The starting design is a 91-residue minibinder that lays two helices against the phage gp6-like head-tail connector protein of Bacillus infantis.

Target sequence: MILSLEETKSWLRIDGDEENEILILLSGAAEDYLKNATGREYKEPSSQAKLFCLILVADWYENRELMGSKPSEKVRFSVQSMLLQLQHTPTIKEEF

Starting binder: SRRRKIQREVMDMVRNQLVFMLRLAVEEDDEEIAERTVHDMKVLGDYVKKMFLGEFIELVKKIIKVMKKNPKFEKAVKKAEEYLKELEALQ

A model of the two together, with the target as the first chain:
């Protein structure tokens, strides 16, 4: 699992528990989108895989009809850029 | 707090993503990738500028300085400088 519910709530600045079910669905949809786009399993998610999923979760929280399907036009090209990095750096690292 | 911890992590991740795109633009000598870096800067900036405005401004300035070393990146530089003025107006 790339995003915890706690991380998702902190990211979206949600304090209550009323939306836990949809947040879990959003996080799962973002993870599935990443796995389908890269063809990879994320046993230990990199910081960049986490960023990718956080951006999609925030995008789909505001654009629920797009969940699991495609990023909104606001972020579409940036999602492509993030996928380029994730595919270009197959494993490592993080020297920084 | 936990909210500030995740926001700090996101600022670090945004920096790493933009630095990756900048390196790619420079290595490929590709002005379109430089312009795409600026587009990503604006999109990703929306997620961090509220809490990390000063730090994000400094990152944008560093990216502009690097891009200015390549005359092919003139369009990207102009776009980034316009965005920098917008960010500085928020201070």
């Amino acid at each position: 699992m790339i995003l915890s519910l706690e991380e998702t709530k902190s990211w979206l600045r949600i304090d209550g528990d009323e939306e836990n079910e949809i947040l879990i669905l959003l996080s799962g949809a973002a993870e599935d989108y990443l796995k389908n786009a890269t063809g990879r399993e994320y046993k230990e998610p990199s910081s960049q895989a986490k960023l990718f999923c956080l951006i999609l979760v925030a995008d789909w929280y505001e654009n629920r009809e797009l969940m699991g399907s495609k990023p909104s036009e606001k972020v579409r090209f940036s999602v492509q850029s993030m996928l380029l990095q994730l595919q270009h750096t197959p494993t490592i690292k993080e020297e920084f | 707090s936990r909210r500030r911890k995740i926001q700090r992590e996101v600022m670090d991740m945004v920096r790493n993503q933009l630095v990756f795109m900048l390196r790619l633009a420079v290595e490929e000598d590709d002005e379109e990738i430089a312009e795409r870096t600026v587009h990503d800067m604006k999109v990703l900036g929306d997620y961090v500028k509220k809490m990390f405005l000063g730090e994000f401004i400094e990152l944008v300035k560093k990216i502009i300085k690097v891009m200015k070393k390549n005359p092919k990146f003139e369009k990207a530089v102009k776009k980034a400088e316009e965005y920098l003025k917008e960010l500085e107006a928020l201070q």

On the binder's first helix, Arg2 forms a salt bridge with target Glu6, Val10 meets target Trp11, Met13 lies against target Leu51, and Phe20 rests on target Leu84, Gln85 and His88. On its second helix, Asp40 hydrogen-bonds to target Ser78 and Ser81, while Tyr47 leans on target Trp11 and Ile55. No experiments stand behind these structures or outcomes; all are predictions.

## Mutant 1

With methionine in place of both Arg2 and Phe20, is the binder predicted to lose affinity?

Result: Yes, predicted affinity falls. The starting design's salt bridge and aromatic contact may both matter, but the mutant cannot be placed reliably on the target, and the edits cannot be judged separately.

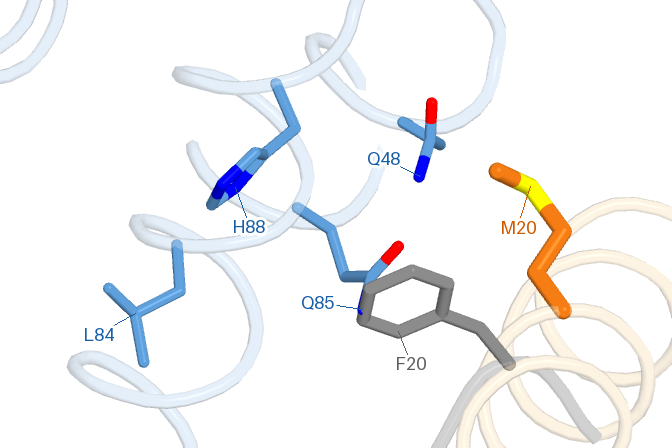
Methionine (orange) in place of binder Phe20 (gray), with target Leu84, Gln85 and His88 in blue. Each close-up shows one of several predicted models, with close polar atoms joined by dashes; a bond that most other predictions lack is treated as absent in the text.

## Mutant 2

Are histidine in place of Ile6 and serine in place of Val14 likely to strengthen binding?

Result: No, they are predicted to weaken it greatly. Binder Ile6 sits against target Ser10, and binder Val14 grazes target Leu51. More polar replacements may fit this face poorly, though no trustworthy structure shows how.

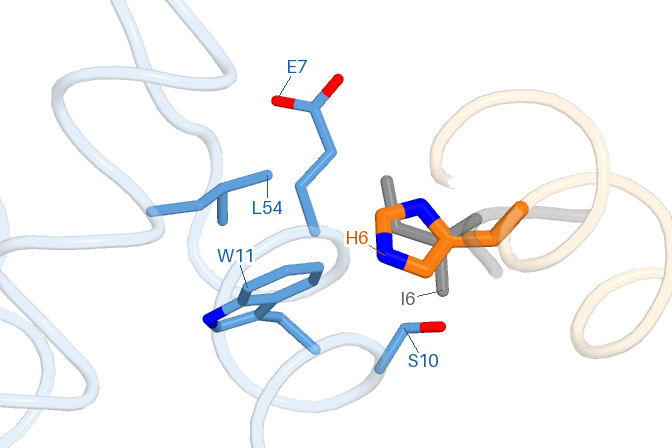
Histidine in place of binder Ile6, with target Glu7, Ser10 and Trp11.

## Mutant 3

With leucine in place of both Val10 and Gln17, is predicted binding better, worse or the same?

Result: Far better, and both edits carry forward. Binder Leu10 keeps valine's contact with target Trp11 and also reaches target Leu54. Binder Leu17 gives up glutamine's hydrogen bonds to target Gln48 and the Ser81 backbone, settling among target Leu51, Ser81, Met82 and Gln85. Fuller hydrophobic packing plausibly explains the pair's gain.

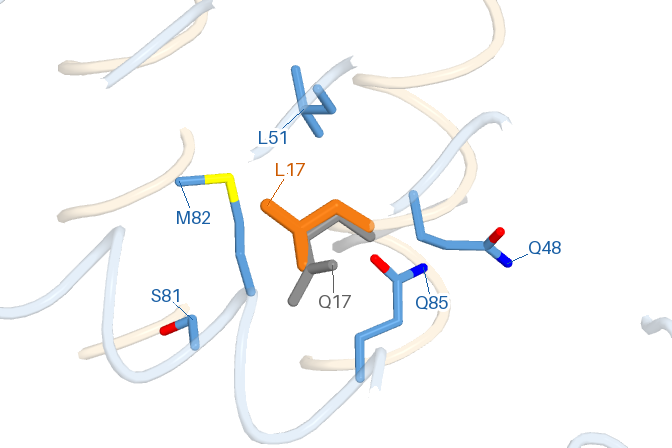
Leucine in place of binder Gln17, with target Leu51, Ser81, Met82 and Gln85.

## Mutant 4

Should we expect phenylalanine in place of Met11, with asparagine in place of His39, to beat the best design so far?

Result: Yes, this is the better predicted binder, and both edits stay. Binder position 11 has no lasting target contact before or after. At binder position 39, histidine skims target Lys74, Phe77 and Ser78, and asparagine skims only Phe77 and Ser78. These contacts do not explain the gain.

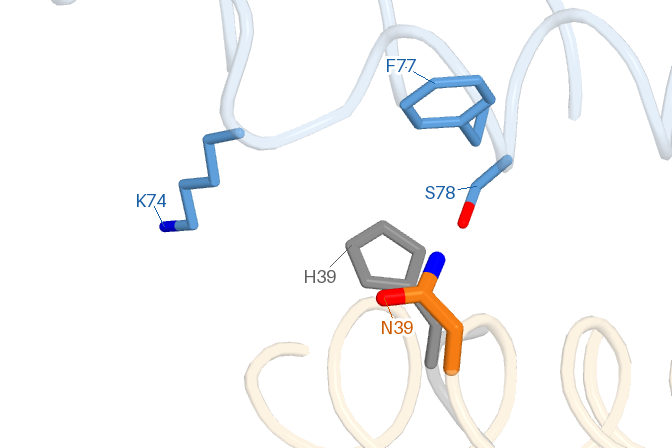
Asparagine in place of binder His39, with target Lys74, Phe77 and Ser78.

## Mutant 5

Do glutamine in place of Leu17 and histidine in place of Asn39 weaken or strengthen the modelled grip?

Result: They weaken it sharply in the model. Binder Gln17 still meets target Leu51 and Met82 and hydrogen-bonds to target Gln85, but loses leucine's packing against target Ser81. Binder His39 makes only glancing contact. Position 17 is therefore the likelier cause, though the edits come together.

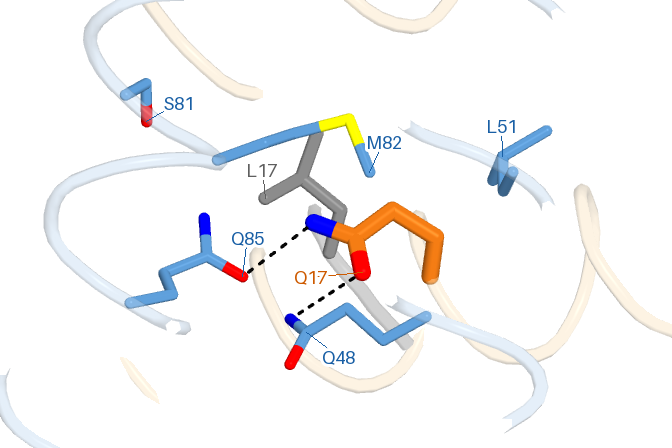
Glutamine in place of binder Leu17, with target Leu51, Ser81, Met82 and Gln85.

## Mutant 6

Does tyrosine in place of both Arg23 and Leu44 cost predicted affinity?

Result: Yes, a great deal. Binder Arg23 only brushes target Thr91, whereas binder Leu44 rests against target Ile55. A bulky ring with a hydroxyl may crowd that nonpolar spot, but there is no dependable structure to check.

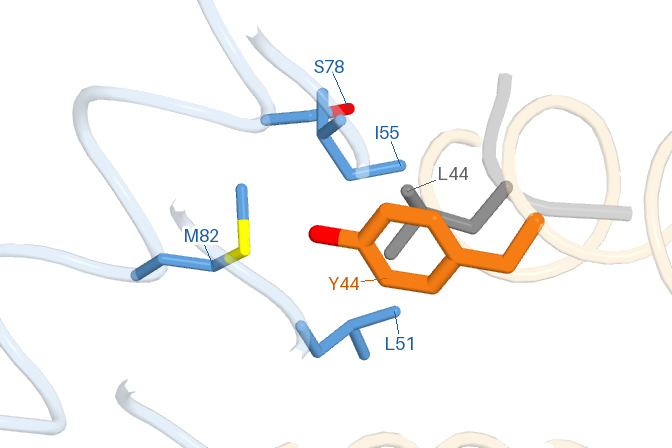
Tyrosine in place of binder Leu44, with target Leu51, Ile55 and Met82.

## Mutant 7

Is isoleucine in place of Tyr47 likely to strengthen binding?

Result: No, predicted binding is far weaker. Tyrosine spans target Trp11, Ile55 and Ala58, while isoleucine meets only target Leu54. Binder Leu17 also loses target Ser81, Met82 and Gln85, suggesting that the broad ring helps seat the whole binder.

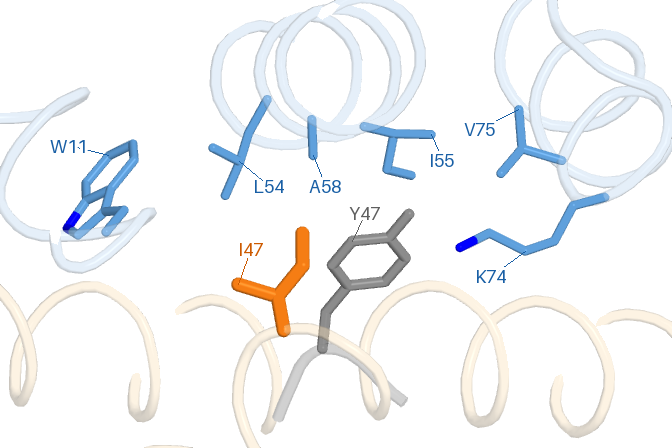
Isoleucine in place of binder Tyr47, with target Trp11, Leu54, Ile55 and Ala58.

## Mutant 8

Is arginine in place of Lys50 better, worse or the same for predicted binding?

Result: Better, and the edit is kept. Lysine sits near the like charge of target Arg13; arginine, also positive, just grazes that residue. Binder Val14 and Leu44 gain contact with target Trp11, while binder Leu10 trades target Leu54 for Ser10. Arginine's more diffuse charge or this repacking may help, but the cause is uncertain.

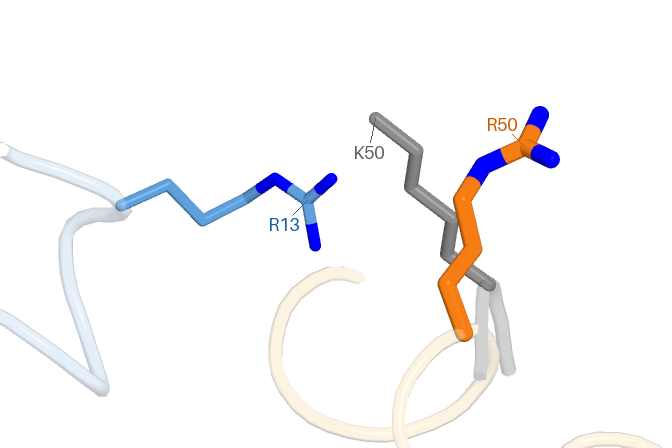
Arginine in place of binder Lys50, with target Arg13.

## Mutant 9

Does threonine in place of Phe20 make a better binder than the best design so far?

Result: No, it is predicted to be far poorer. Phenylalanine covers target Leu84, Gln85 and His88, whereas threonine finds no stable partner. Binder Leu17 and Met21 also come away from target Ser81. A small polar side chain seems unable to anchor this end of the helix.

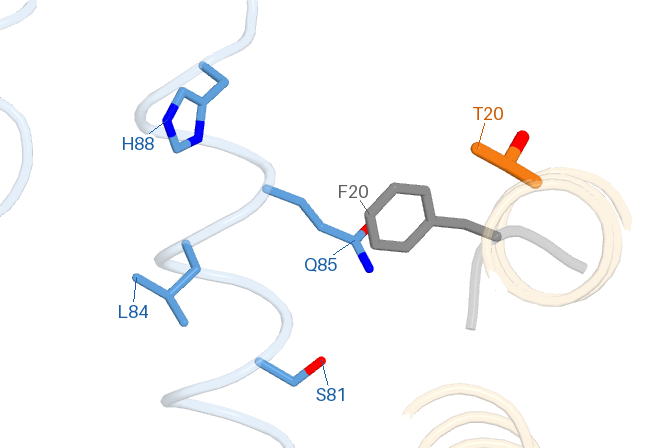
Threonine in place of binder Phe20, with target Leu84, Gln85 and His88.

## Mutant 10

Do alanine in place of Glu9 and leucine in place of Phe20 loosen or tighten the predicted grip?

Result: They loosen it greatly. Alanine removes a negative charge near target Glu7, which ought to be favorable. Leucine, however, leaves phenylalanine's patch and merely brushes target Gln48. Although this edit is not isolated, hydrophobicity alone appears insufficient at binder position 20.

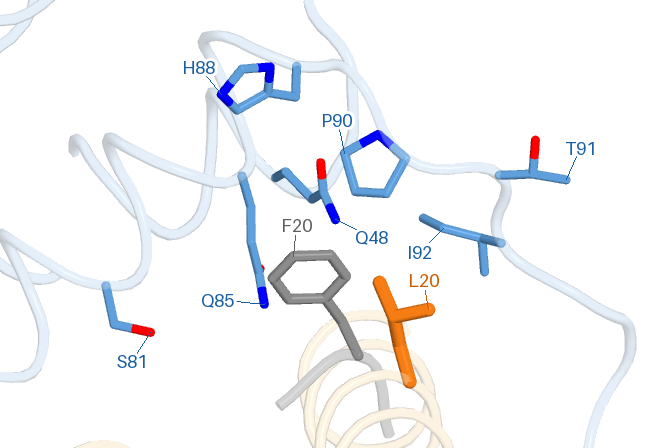
Leucine in place of binder Phe20, with target Gln48, Gln85 and His88.

## Mutant 11

With glutamine in place of both Phe20 and Asp40, does computed affinity drop?

Result: Yes, steeply. The edits remove both the ring and the carboxylate that hydrogen-bonds to target Ser78 and Ser81. No convincing bound arrangement emerges. Losing the ring could be enough, so the importance of binder Asp40 remains open.

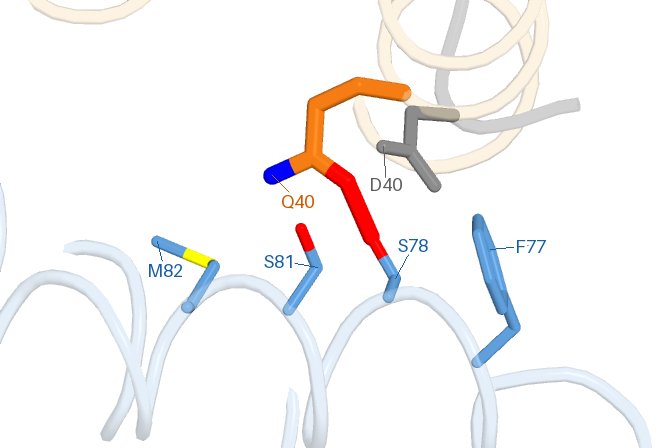
Glutamine in place of binder Asp40, with target Ser78 and Ser81.

## Mutant 12

Is leucine in place of Met21 likely to improve binding?

Result: No, it is predicted to weaken it. Both side chains lie against target Ser81. Elsewhere, binder Ile6 gains contact with target Trp11 as binder Val14 loses it, and binder Arg36 leaves target Phe77. Flexible methionine may fit more easily than branched leucine, but the local contacts do not settle this.

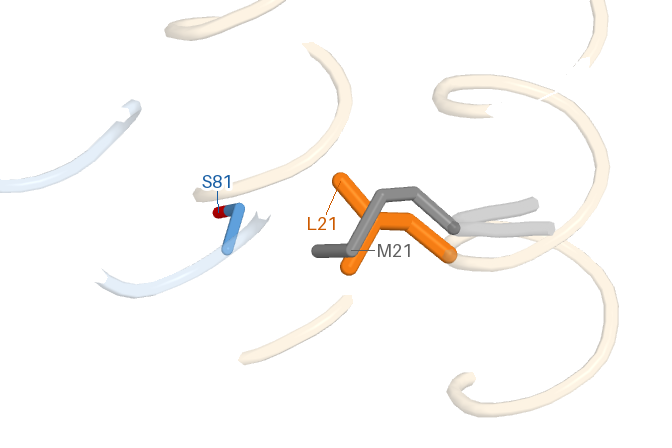
Leucine in place of binder Met21, with target Ser81.

## Mutant 13

With phenylalanine in place of Tyr47, is modelled binding better, worse or the same?

Result: About the same, and tyrosine stays. Either ring covers target Trp11, Ile55 and Ala58. Set beside the isoleucine mutant, this suggests that the ring matters and the hydroxyl is dispensable.

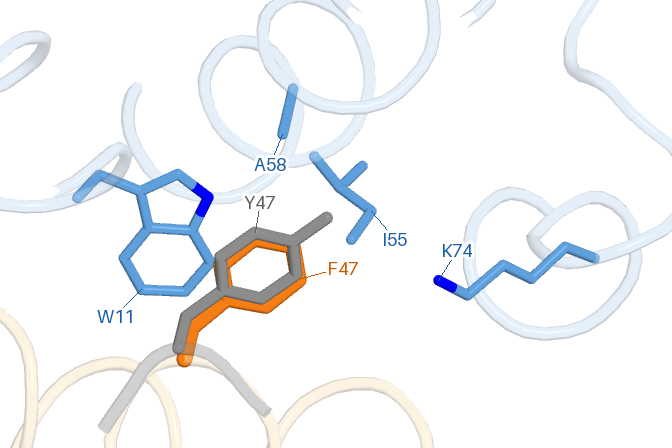
Phenylalanine in place of binder Tyr47, with target Trp11, Ile55 and Ala58.

## Mutant 14

Would arginine in place of Leu17 outdo the best design so far?

Result: No, it is the poorer predicted binder. Arginine retains target Leu51 and Met82, but replaces packing against target Ser81 and Gln85 with hydrogen bonds. Binder Phe20 loses target Leu84 and His88, so accommodating the long, charged side chain may displace the nearby ring.

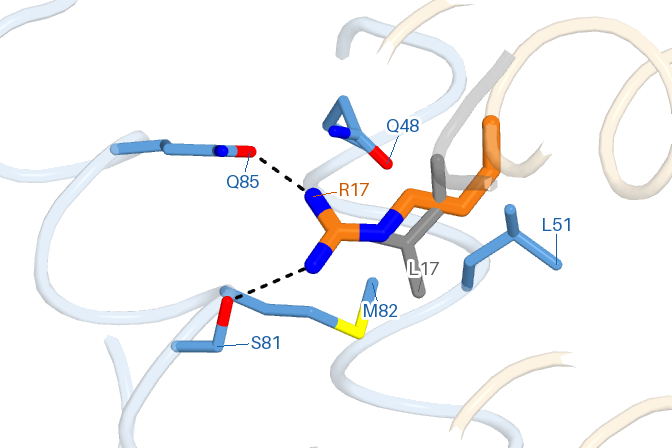
Arginine in place of binder Leu17, with target Leu51, Ser81, Met82 and Gln85.

## Mutant 15

Does phenylalanine in place of Leu10 weaken or strengthen the computed grip?

Result: Neither appreciably, so leucine stays. The ring keeps target Ser10 and Trp11 and adds target Glu7 and Leu54. Meanwhile, binder Val14, Leu44 and Val48 lose target Trp11. The gains and losses plausibly cancel.

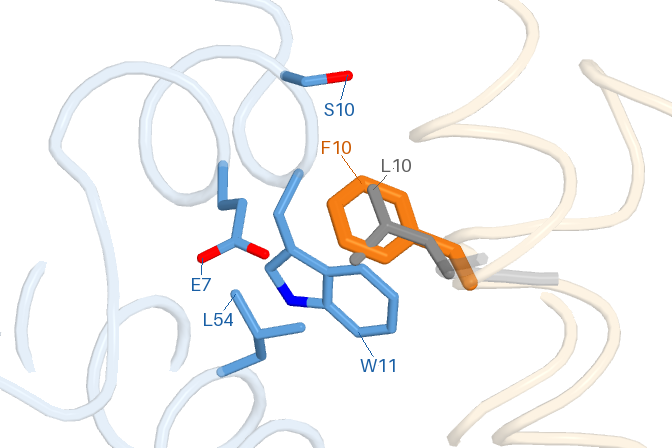
Phenylalanine in place of binder Leu10, with target Glu7, Ser10, Trp11 and Leu54.

## Mutant 16

With glutamine in place of Leu17 and lysine in place of Glu32, is the binder expected to lose affinity?

Result: Yes, the predicted loss is large. Glutamine hydrogen-bonds to target Gln48 but gives up leucine's packing against target Ser81 and Gln85. Neither side chain at binder position 32 steadily engages the target, so suspicion again falls on position 17.

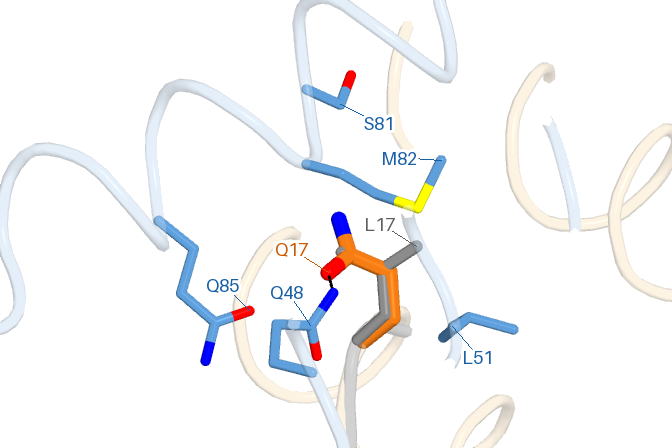
Glutamine in place of binder Leu17, with target Gln48, Ser81 and Gln85.

## What the predictions favor

The best design overall is mutant 8, predicted to bind far better than the start, with a confidently modelled interface. Its edits give it Leu10, Phe11, Leu17, Asn39 and Arg50.

Final binder: SRRRKIQRELFDMVRNLLVFMLRLAVEEDDEEIAERTVNDMKVLGDYVKRMFLGEFIELVKKIIKVMKKNPKFEKAVKKAEEYLKELEALQ

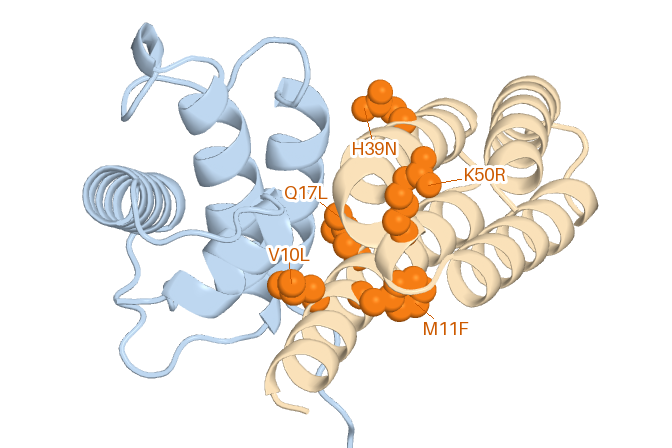
The final complex, with the target pale blue, the binder pale orange and side chains that differ from the start as orange spheres.

The predictions favor aromatic anchors on both binder helices: phenylalanine at 20 against target Leu84, Gln85 and His88, and tyrosine or phenylalanine at 47 against target Trp11, Ile55 and Ala58. Between them, binder position 17 favors leucine, beside target Leu51 and Met82. Binder position 10 accepts leucine or phenylalanine against target Trp11. For less clear reasons, methionine beats leucine at 21 and arginine beats lysine at 50.

Binder Arg2, Ile6, Val14, Asp40 and Leu44 also line the interface and seem worth keeping, though each is changed only alongside another edit. Above all, the predictions argue against removing the rings at 20 and 47, and against putting a polar or charged side chain at 17, even one that offers new hydrogen bonds.